A histidine on a strand, flanked by an alanine and a proline, stands out in this binding site. It is aromatic and can hydrogen-bond, while most of its neighbours are either greasy or positively charged. It belongs to a putative pre-16S rRNA nuclease from Bacteria, the target of the small helical binder studied here.

Target sequence: MSGDEARPPRALGIDYGRARLGLAVTDGLGIAAHPIGTLPNRGREPLLEAIEREVREREIEHIVLGLPLNMDGSKGPMAREVERFARALRRRLELPVELWDERLSSHEVESRLAERGVSWRRRKKRVDAAAAALILGEWLAAWGGARASDRSPRSGRPEGG

Starting binder sequence: QSEESEKAEEIALGILSEFSKLLGYLAELAEKSNNKELIEKSLEFIEAIKPLLDYVIDNVKDPELYKEFQAIKSQVVSYKSFFSRLAAQ

Co-folded model of the target and the binder:
Amino acid sequence: MSGDEARPPRALGIDYGRARLGLAVTDGLGIAAHPIGTLPNRGREPLLEAIEREVREREIEHIVLGLPLNMDGSKGPMAREVERFARALRRRLELPVELWDERLSSHEVESRLAERGVSWRRRKKRVDAAAAALILGEWLAAWGGARASDRSPRSGRPEGG
Amino acid sequence: QSEESEKAEEIALGILSEFSKLLGYLAELAEKSNNKELIEKSLEFIEAIKPLLDYVIDNVKDPELYKEFQAIKSQVVSYKSFFSRLAAQ
Repeated sequence: MSGDEARPPRALGIDYGRARLGLAVTDGLGIAAHPIGTLPNRGREPLLEAIEREVREREIEHIVLGLPLNMDGSKGPMAREVERFARALRRRLELPVELWDERLSSHEVESRLAERGVSWRRRKKRVDAAAAALILGEWLAAWGGARASDRSPRSGRPEGG
Repeated sequence: QSEESEKAEEIALGILSEFSKLLGYLAELAEKSNNKELIEKSLEFIEAIKPLLDYVIDNVKDPELYKEFQAIKSQVVSYKSFFSRLAAQ
């Protein structure tokens, strides 16, 4: 590949939870995100050590951390905890840590399940890693779309609706 | 009835997950080789599995399995986009 192609950085996706974190990674070409497992959350320092190992072993260049905002865009206690964790990661790893708004993908899943009359609850380790893969996959899609359409970034909203 | 359906869905999840991993391997081979037939066969493979994946997503009742199938769909869509780009070159 020439030096000017727009390949996304090698990225680690994180679904942060108080009991465990779900992890996903982009593949070698930056095409898709795959779950790689979970980490138990036993406190800030053990988490930072474990993530540092993953970052080193996989040569990660970028971290995408899900941000669980309330549906109205406000920050609840979990979102504030995630923001504190992001700051700790940035200091420890000296890598970009991008917070990724989870509302769009979470809302779509919840809406479709509600249409079927199914209650949603999170309890499986595989689901945590799948969540990380969805977050990272959305980031990859937006990364590609932003570069393909980015000649003059649009900051505004639609004029009339 | 629903327990048998969920067991079948978990087996399908395992199989579709392996298909997605295979697509990753094929993408690396296609990038390295620039083999047009490999690219075309990879796209054919994606089109073959897509209706099954869509059917399972539309019918799965377990919300945790639904989320796992959505993750696989995201992966497959990304690989389709990649191979389509290569095929257009």

The histidine is H34 of the target. Near it lie the loop residues L29 and I31, a helical patch including V127, A130 and L134, and a basic cluster including K124 and R126. The starting binder meets this surface mainly with helix 3, helped by helix 1 and a loop at V60 to D62. Every structure and outcome below is a model's prediction; none has been tested in the laboratory. The starting design is the first baseline, and a variant replaces it only if predicted to bind better.

Problem: How should the E31Q, V60W, Y79L variant be ranked against the baseline in binding the target?

Solution: Below the baseline, by prediction, so the baseline stays. On helix 3, Y79 hydrogen-bonds to the target's D27 and H34 and packs against I31, A32 and H34; L79 keeps only I31. On helix 1, Q31 still touches L29 but loses E31's salt bridge with the target's R7. In the loop, W60 adds packing on L113 and R116 and keeps the backbone hydrogen bond to R116. The likeliest cost is at position 79, since leucine cannot hydrogen-bond through its side chain, but the three mutations are not separated.

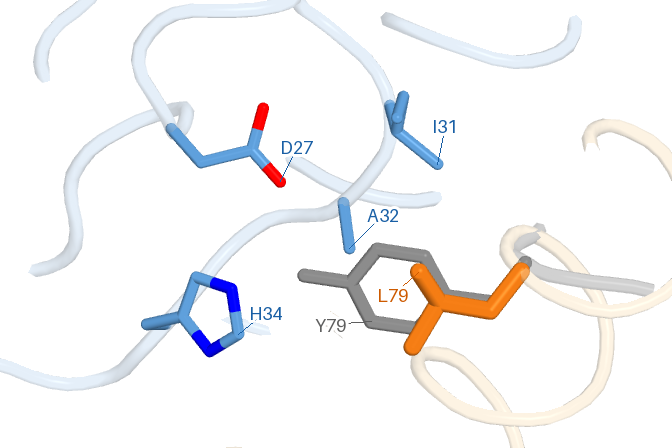
Close-up of Y79L, with the old side chain gray, the new one orange and the target's D27, I31, A32 and H34 blue. Throughout, dashed lines are the polar contacts of just the one model drawn; a bond that most other predictions lack is treated as absent in the text.

Problem: Does the E28D, E31L, E68Y variant lose affinity for the target?

Solution: No, affinity is predicted to be about preserved, and the baseline is unchanged. On helix 3, E68 makes a salt bridge with the target's R126. Y68 gives that up but packs on P35, R126 and A130, perhaps a fair exchange of charge for aromatic surface. On helix 1, L31 keeps its contact with the target's L29 without the salt bridge to R7, while the shorter D28 has only a marginal contact with L29. The binder's E10 also picks up a salt bridge with R126. The level result belongs to the trio, so small gains and losses could be cancelling.

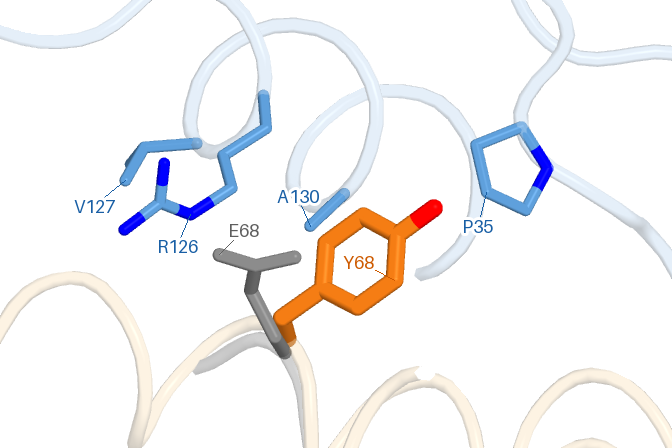
Close-up of E68Y with the target's P35, R126, V127 and A130.

Problem: Hypothetically, would K67L, in the middle of helix 3, make this binder worse at binding the target or better?

Solution: Better, and by a large predicted margin, so L67 is carried into the new baseline. K67 packs on the target's W120, A131 and L134. L67 leaves W120 but reaches V109 and V127 while keeping A131 and L134. This is a single mutation, so the gain is its own. A plausible reason is that an uncharged, greasy side chain suits these nonpolar neighbours better than a lysine, whose charge prefers water. In the same model, the binder's E10 on helix 1 forms salt bridges with K124 and R126, which may contribute.

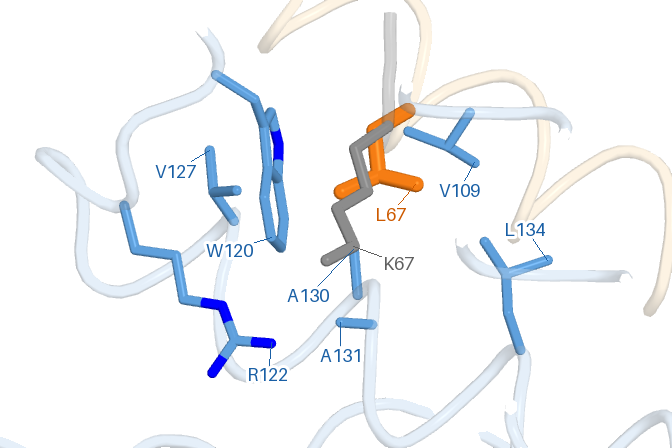
Close-up of K67L with the target's V109, W120, R122, V127, A130, A131 and L134.

Problem: I'd be grateful to know whether the K41D, A48G, E64S variant loses or gains affinity relative to the baseline.

Solution: Neither, according to the prediction; the two are about equal and the baseline stands. Positions 41 and 48, both on helix 2, have no steady contact with the target before or after. The change at the interface is on helix 3, where E64 packs on the target's K124 and V127 and forms a salt bridge with K124. S64 keeps only V127, and E10 loses its own salt bridge with K124. The prediction seems to tolerate these losses in this combination, though the contacts do not show why.

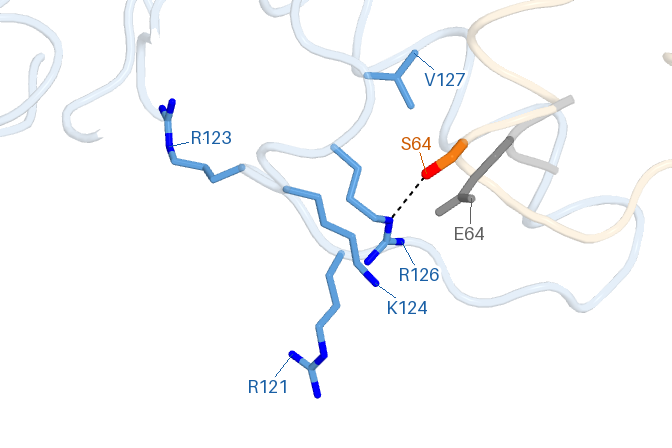
Close-up of E64S with the target's R121, R123, K124, R126 and V127.

Problem: Would the E6Q, S74N, Q89Y variant bind the target more weakly than the baseline, or more strongly?

Solution: Probably neither; the prediction puts them roughly equal, and the baseline is kept. All three positions sit at or beyond the margin of the interface. On helix 1, E6 is only just within reach of the target's K124, and Q6 has no lasting contact. On helix 3, S74 grazes L134 and G137, while N74 grazes L134 alone. Residue 89, at the binder's tail, has no steady contact as glutamine or tyrosine. With so little contact to change, a small effect is unsurprising.

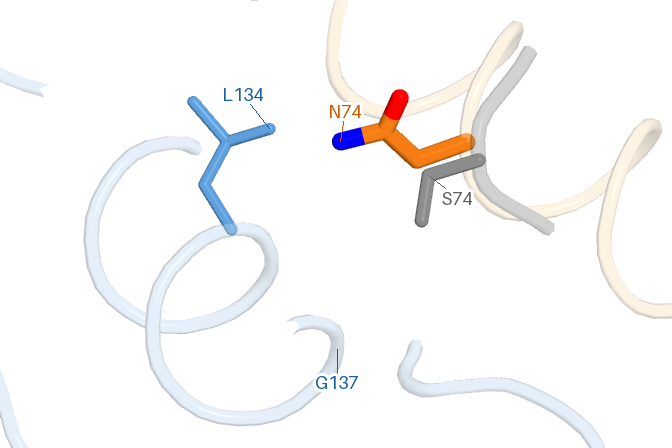
Close-up of S74N with the target's L134 and G137.

Problem: Indicate whether A71V, on helix 3, raises, lowers or preserves binding to the target.

Solution: It preserves it, as far as the model can tell, and A71 stays in the baseline. A71 packs on the target's A130 and L134; the larger V71 keeps both and adds A133. The binder's Q75 also gains a hydrogen bond to H34, but L67 loses its contact with V109. Valine's extra nonpolar bulk suits this patch, yet the added contacts bring no clear predicted advantage by themselves. The lost contact may offset them.

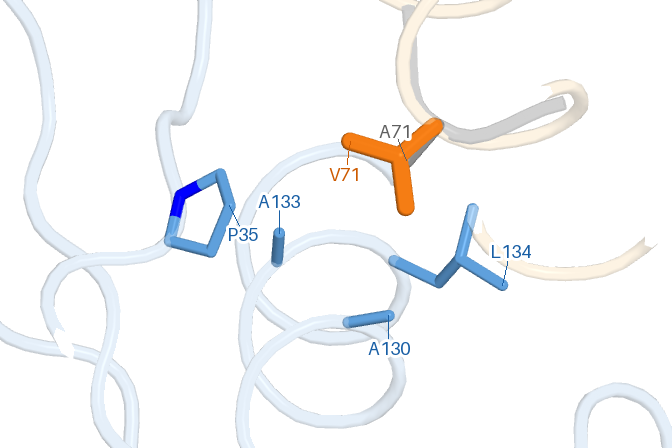
Close-up of A71V with the target's P35, A130, A133 and L134.

Problem: How does the E10R, K21T, S78W variant rank against the baseline in binding the target?

Solution: Far below it in the prediction, so none of the three mutations is kept. On helix 1, E10 forms salt bridges with the target's K124 and R126, and R10 has no steady contact at all. On helix 3, S78 packs on I31 and A32, whereas W78 keeps I31, loses A32 and touches A141. T21 merely grazes H34, and L67 loses V109. Putting a positive charge at position 10, opposite a basic cluster, is a reasonable suspect. The bulky tryptophan is another, and this variant cannot tell them apart.

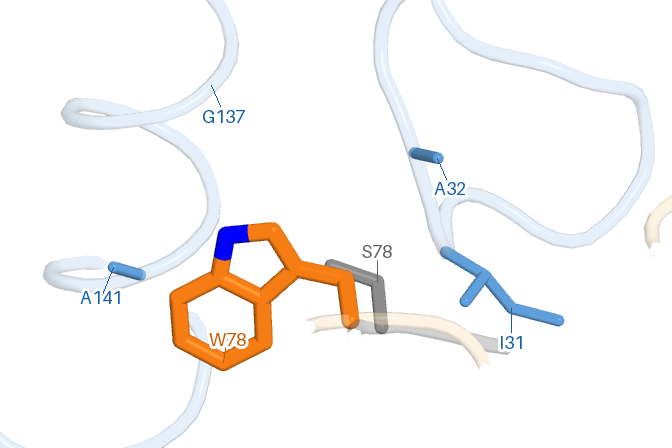
Close-up of S78W with the target's I31, A32, G137 and A141.

Problem: Does the E31H variant, changed on helix 1, lose affinity for the target?

Solution: No, its predicted affinity is about the same, and E31 remains in the baseline. In the current baseline E31 packs on the target's L29 and no longer pairs with R7. H31 keeps the packing on L29 and adds a hydrogen bond to R7. That extra bond brings no clear predicted gain. The shared contact with L29 may be what matters more here, and both side chains provide it.

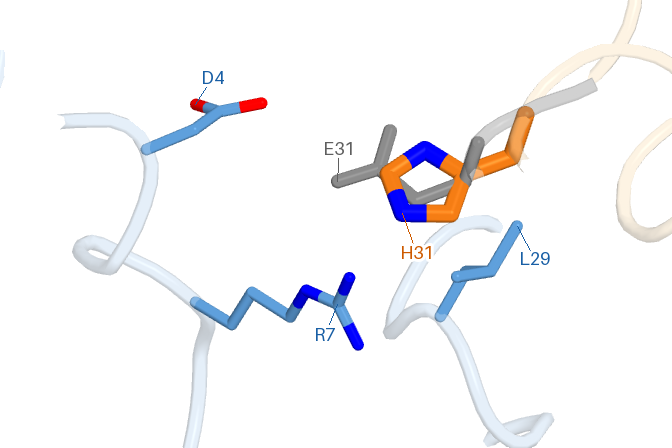
Close-up of E31H with the target's D4, R7 and L29.

Problem: Hypothetically, would Q1P, at the binder's first residue, make it worse at binding the target or better?

Solution: Neither; the model scores them as near equals, and the baseline does not change. Residue 1 lies in a loop with no steady contact with the target, whether glutamine or proline. The one listed difference is elsewhere, where E64 no longer packs on the target's K124. A residue this remote offers little direct influence on the interface.

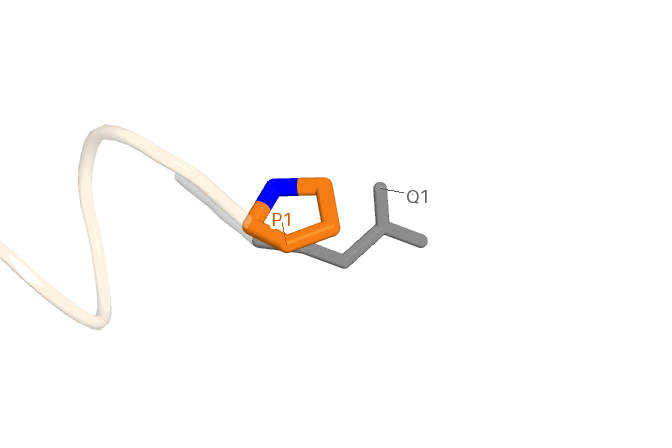
Close-up of Q1P, with the old binder laid onto the new pose and no target residue close enough to be drawn.

Problem: Please tell me whether the E10V, S20T, Q75F variant loses or gains affinity relative to the baseline.

Solution: It loses affinity, and heavily, in the prediction, so the baseline holds. On helix 1, V10 makes neither of E10's salt bridges with the target's K124 and R126, and T20 loses S20's slight touch on H34. On helix 3, Q75 packs on A32 and H34 and its side chain hydrogen-bonds to the backbone of A33. F75 keeps the packing but not that bond, and Y79 loses its hydrogen bond to H34. Swapping polar or charged side chains for greasy ones probably costs these polar links, but the share owed to each mutation is unknown.

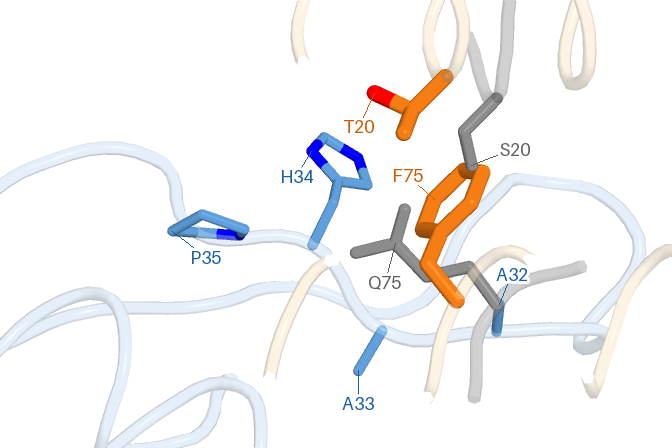
Close-up of Q75F and S20T with the target's A32, A33, H34 and P35.

Problem: Would the E64I variant, on helix 3, bind the target more weakly than the baseline, or more strongly?

Solution: More weakly, most likely, by the model's estimate, and E64 stays. I64 still packs on the target's K124 and V127, but it cannot form E64's salt bridge with K124, and E10 loses its bridge to K124 as well. Lost charge pairing is tempting as the whole explanation, yet the variant carrying E64S lost the same two bridges and came out level. The contacts therefore do not fully explain why isoleucine fares worse.

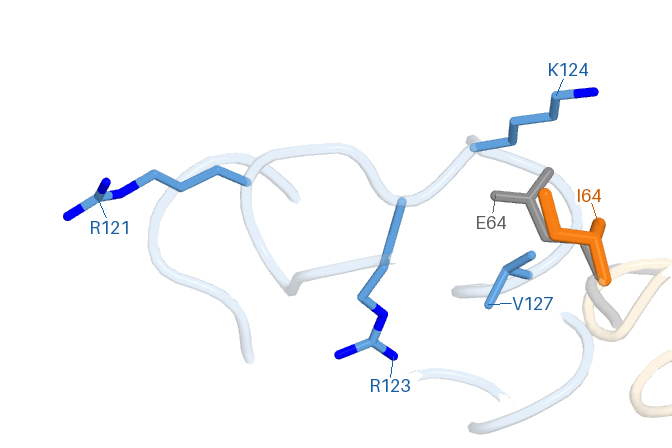
Close-up of E64I with the target's R121, R123, K124 and V127.

Problem: Indicate whether E31M, on helix 1, raises, lowers or preserves binding to the target.

Solution: It preserves it, on the model's reckoning, and the baseline is unchanged. E31 and M31 both pack on the target's L29, and no other contact is listed as changing. Methionine is nonpolar and might seem a better partner for a leucine, but the prediction shows no clear benefit.

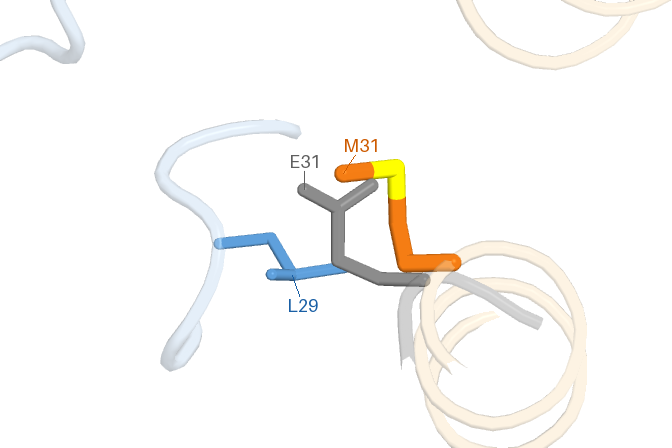
Close-up of E31M with the target's L29.

Problem: How should the E31H, A71V, S78A variant be ranked against the baseline in binding the target?

Solution: Above it, by a plain predicted margin, so all three mutations enter the new baseline. H31 packs on the target's L29, as E31 did. V71 adds A133 to A130 and L134. A78 packs on I31 and A32, just as S78 did. Q75 gains a hydrogen bond to H34 while losing its packing there. E31H and A71V were each about level alone, so the gain may come from S78A, which sheds a polar group beside nonpolar neighbours, or from the combination. S78A has not been tried alone.

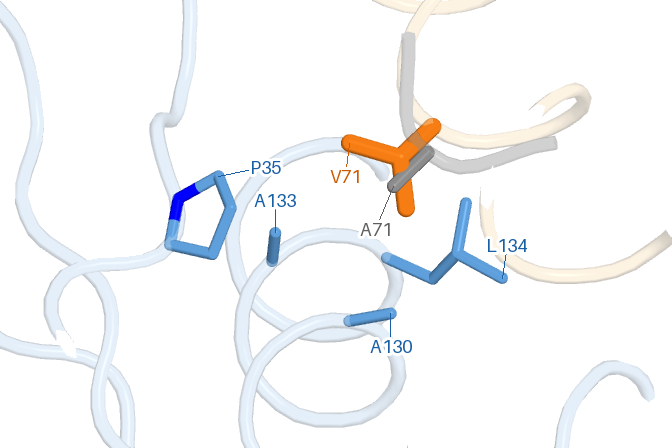
Close-up of A71V, here alongside E31H and S78A, with the target's P35, A130, A133 and L134.

Problem: Does the F82I variant, changed near the end of helix 3, lose affinity for the target?

Solution: Yes, a large loss is predicted, and F82 stays in the baseline. Both F82 and I82 pack on the target's I31, so the list of contacts alone does not reveal the problem. Isoleucine is smaller and lacks an aromatic ring, so it probably covers less of the greasy surface there. As the only mutation, it carries the whole predicted loss.

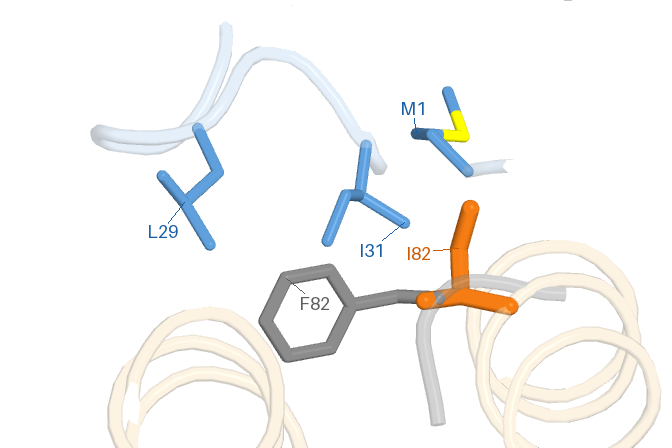
Close-up of F82I with the target's M1, L29 and I31.

Problem: Hypothetically, would K7Q, P51K, Q70K make this binder worse at binding the target or better?

Solution: Neither, by the model's account; binding is about equal and the baseline remains. Positions 7 and 51, on helices 1 and 2, have no steady contact with the target in either version. On helix 3, Q70 packs on L134, while K70 instead forms a salt bridge with E108, a natural pairing of opposite charges. Meanwhile F82 gains L29 and L67 loses A131. These changes may balance, though the variant does not separate them.

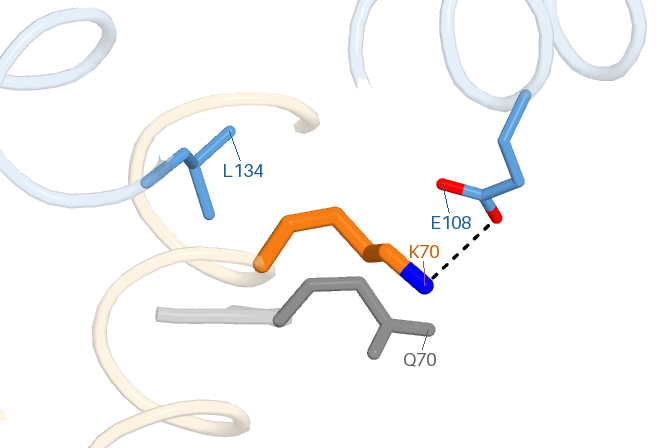
Close-up of Q70K with the target's E108 and L134.

The best design overall is therefore the starting binder with K67L, E31H, A71V and S78A, predicted to bind far better than the start.

Final binder sequence: QSEESEKAEEIALGILSEFSKLLGYLAELAHKSNNKELIEKSLEFIEAIKPLLDYVIDNVKDPELYLEFQVIKSQVVAYKSFFSRLAAQ

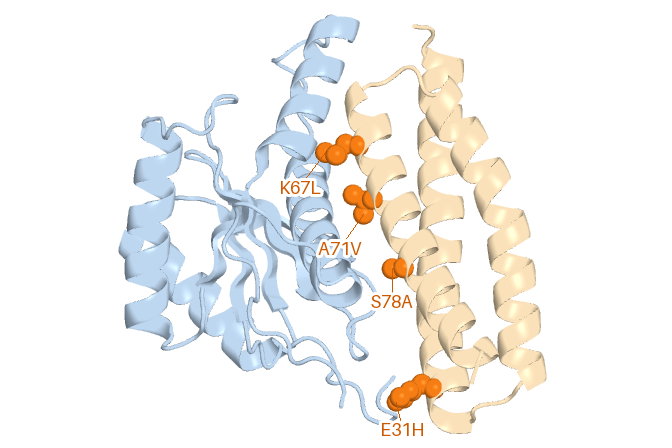
The whole final complex, with the target pale blue, the binder pale orange and the side chains that differ from the start shown as orange spheres.

What the predictions favor is a binder whose third helix offers a greasy face with polar groups at chosen points. Position 67 most clearly wants a nonpolar side chain such as leucine, set among the target's V109, V127, A130, A131 and L134. Position 82 wants phenylalanine against I31; isoleucine is a poor substitute. Position 71 accepts alanine or valine. Position 78 seems to suit a small residue beside I31 and A32, and tryptophan there appeared only in a much weaker combination.

Around H34, Q75 and Y79 supply hydrogen bonds as well as packing. Keeping them looks prudent, though their replacements were tried only alongside other mutations. The same doubt applies to E10: an acid suits the basic K124 and R126, and both variants that removed it fell far, but never by that change alone.

Other positions are more forgiving. Position 31 tolerates glutamate, histidine or methionine against L29. Position 64 is best kept from isoleucine, while serine passed in company. Tyrosine at 68 and lysine at 70 also came out level within combinations. Changes far from the target, as at position 1, are predicted to matter little.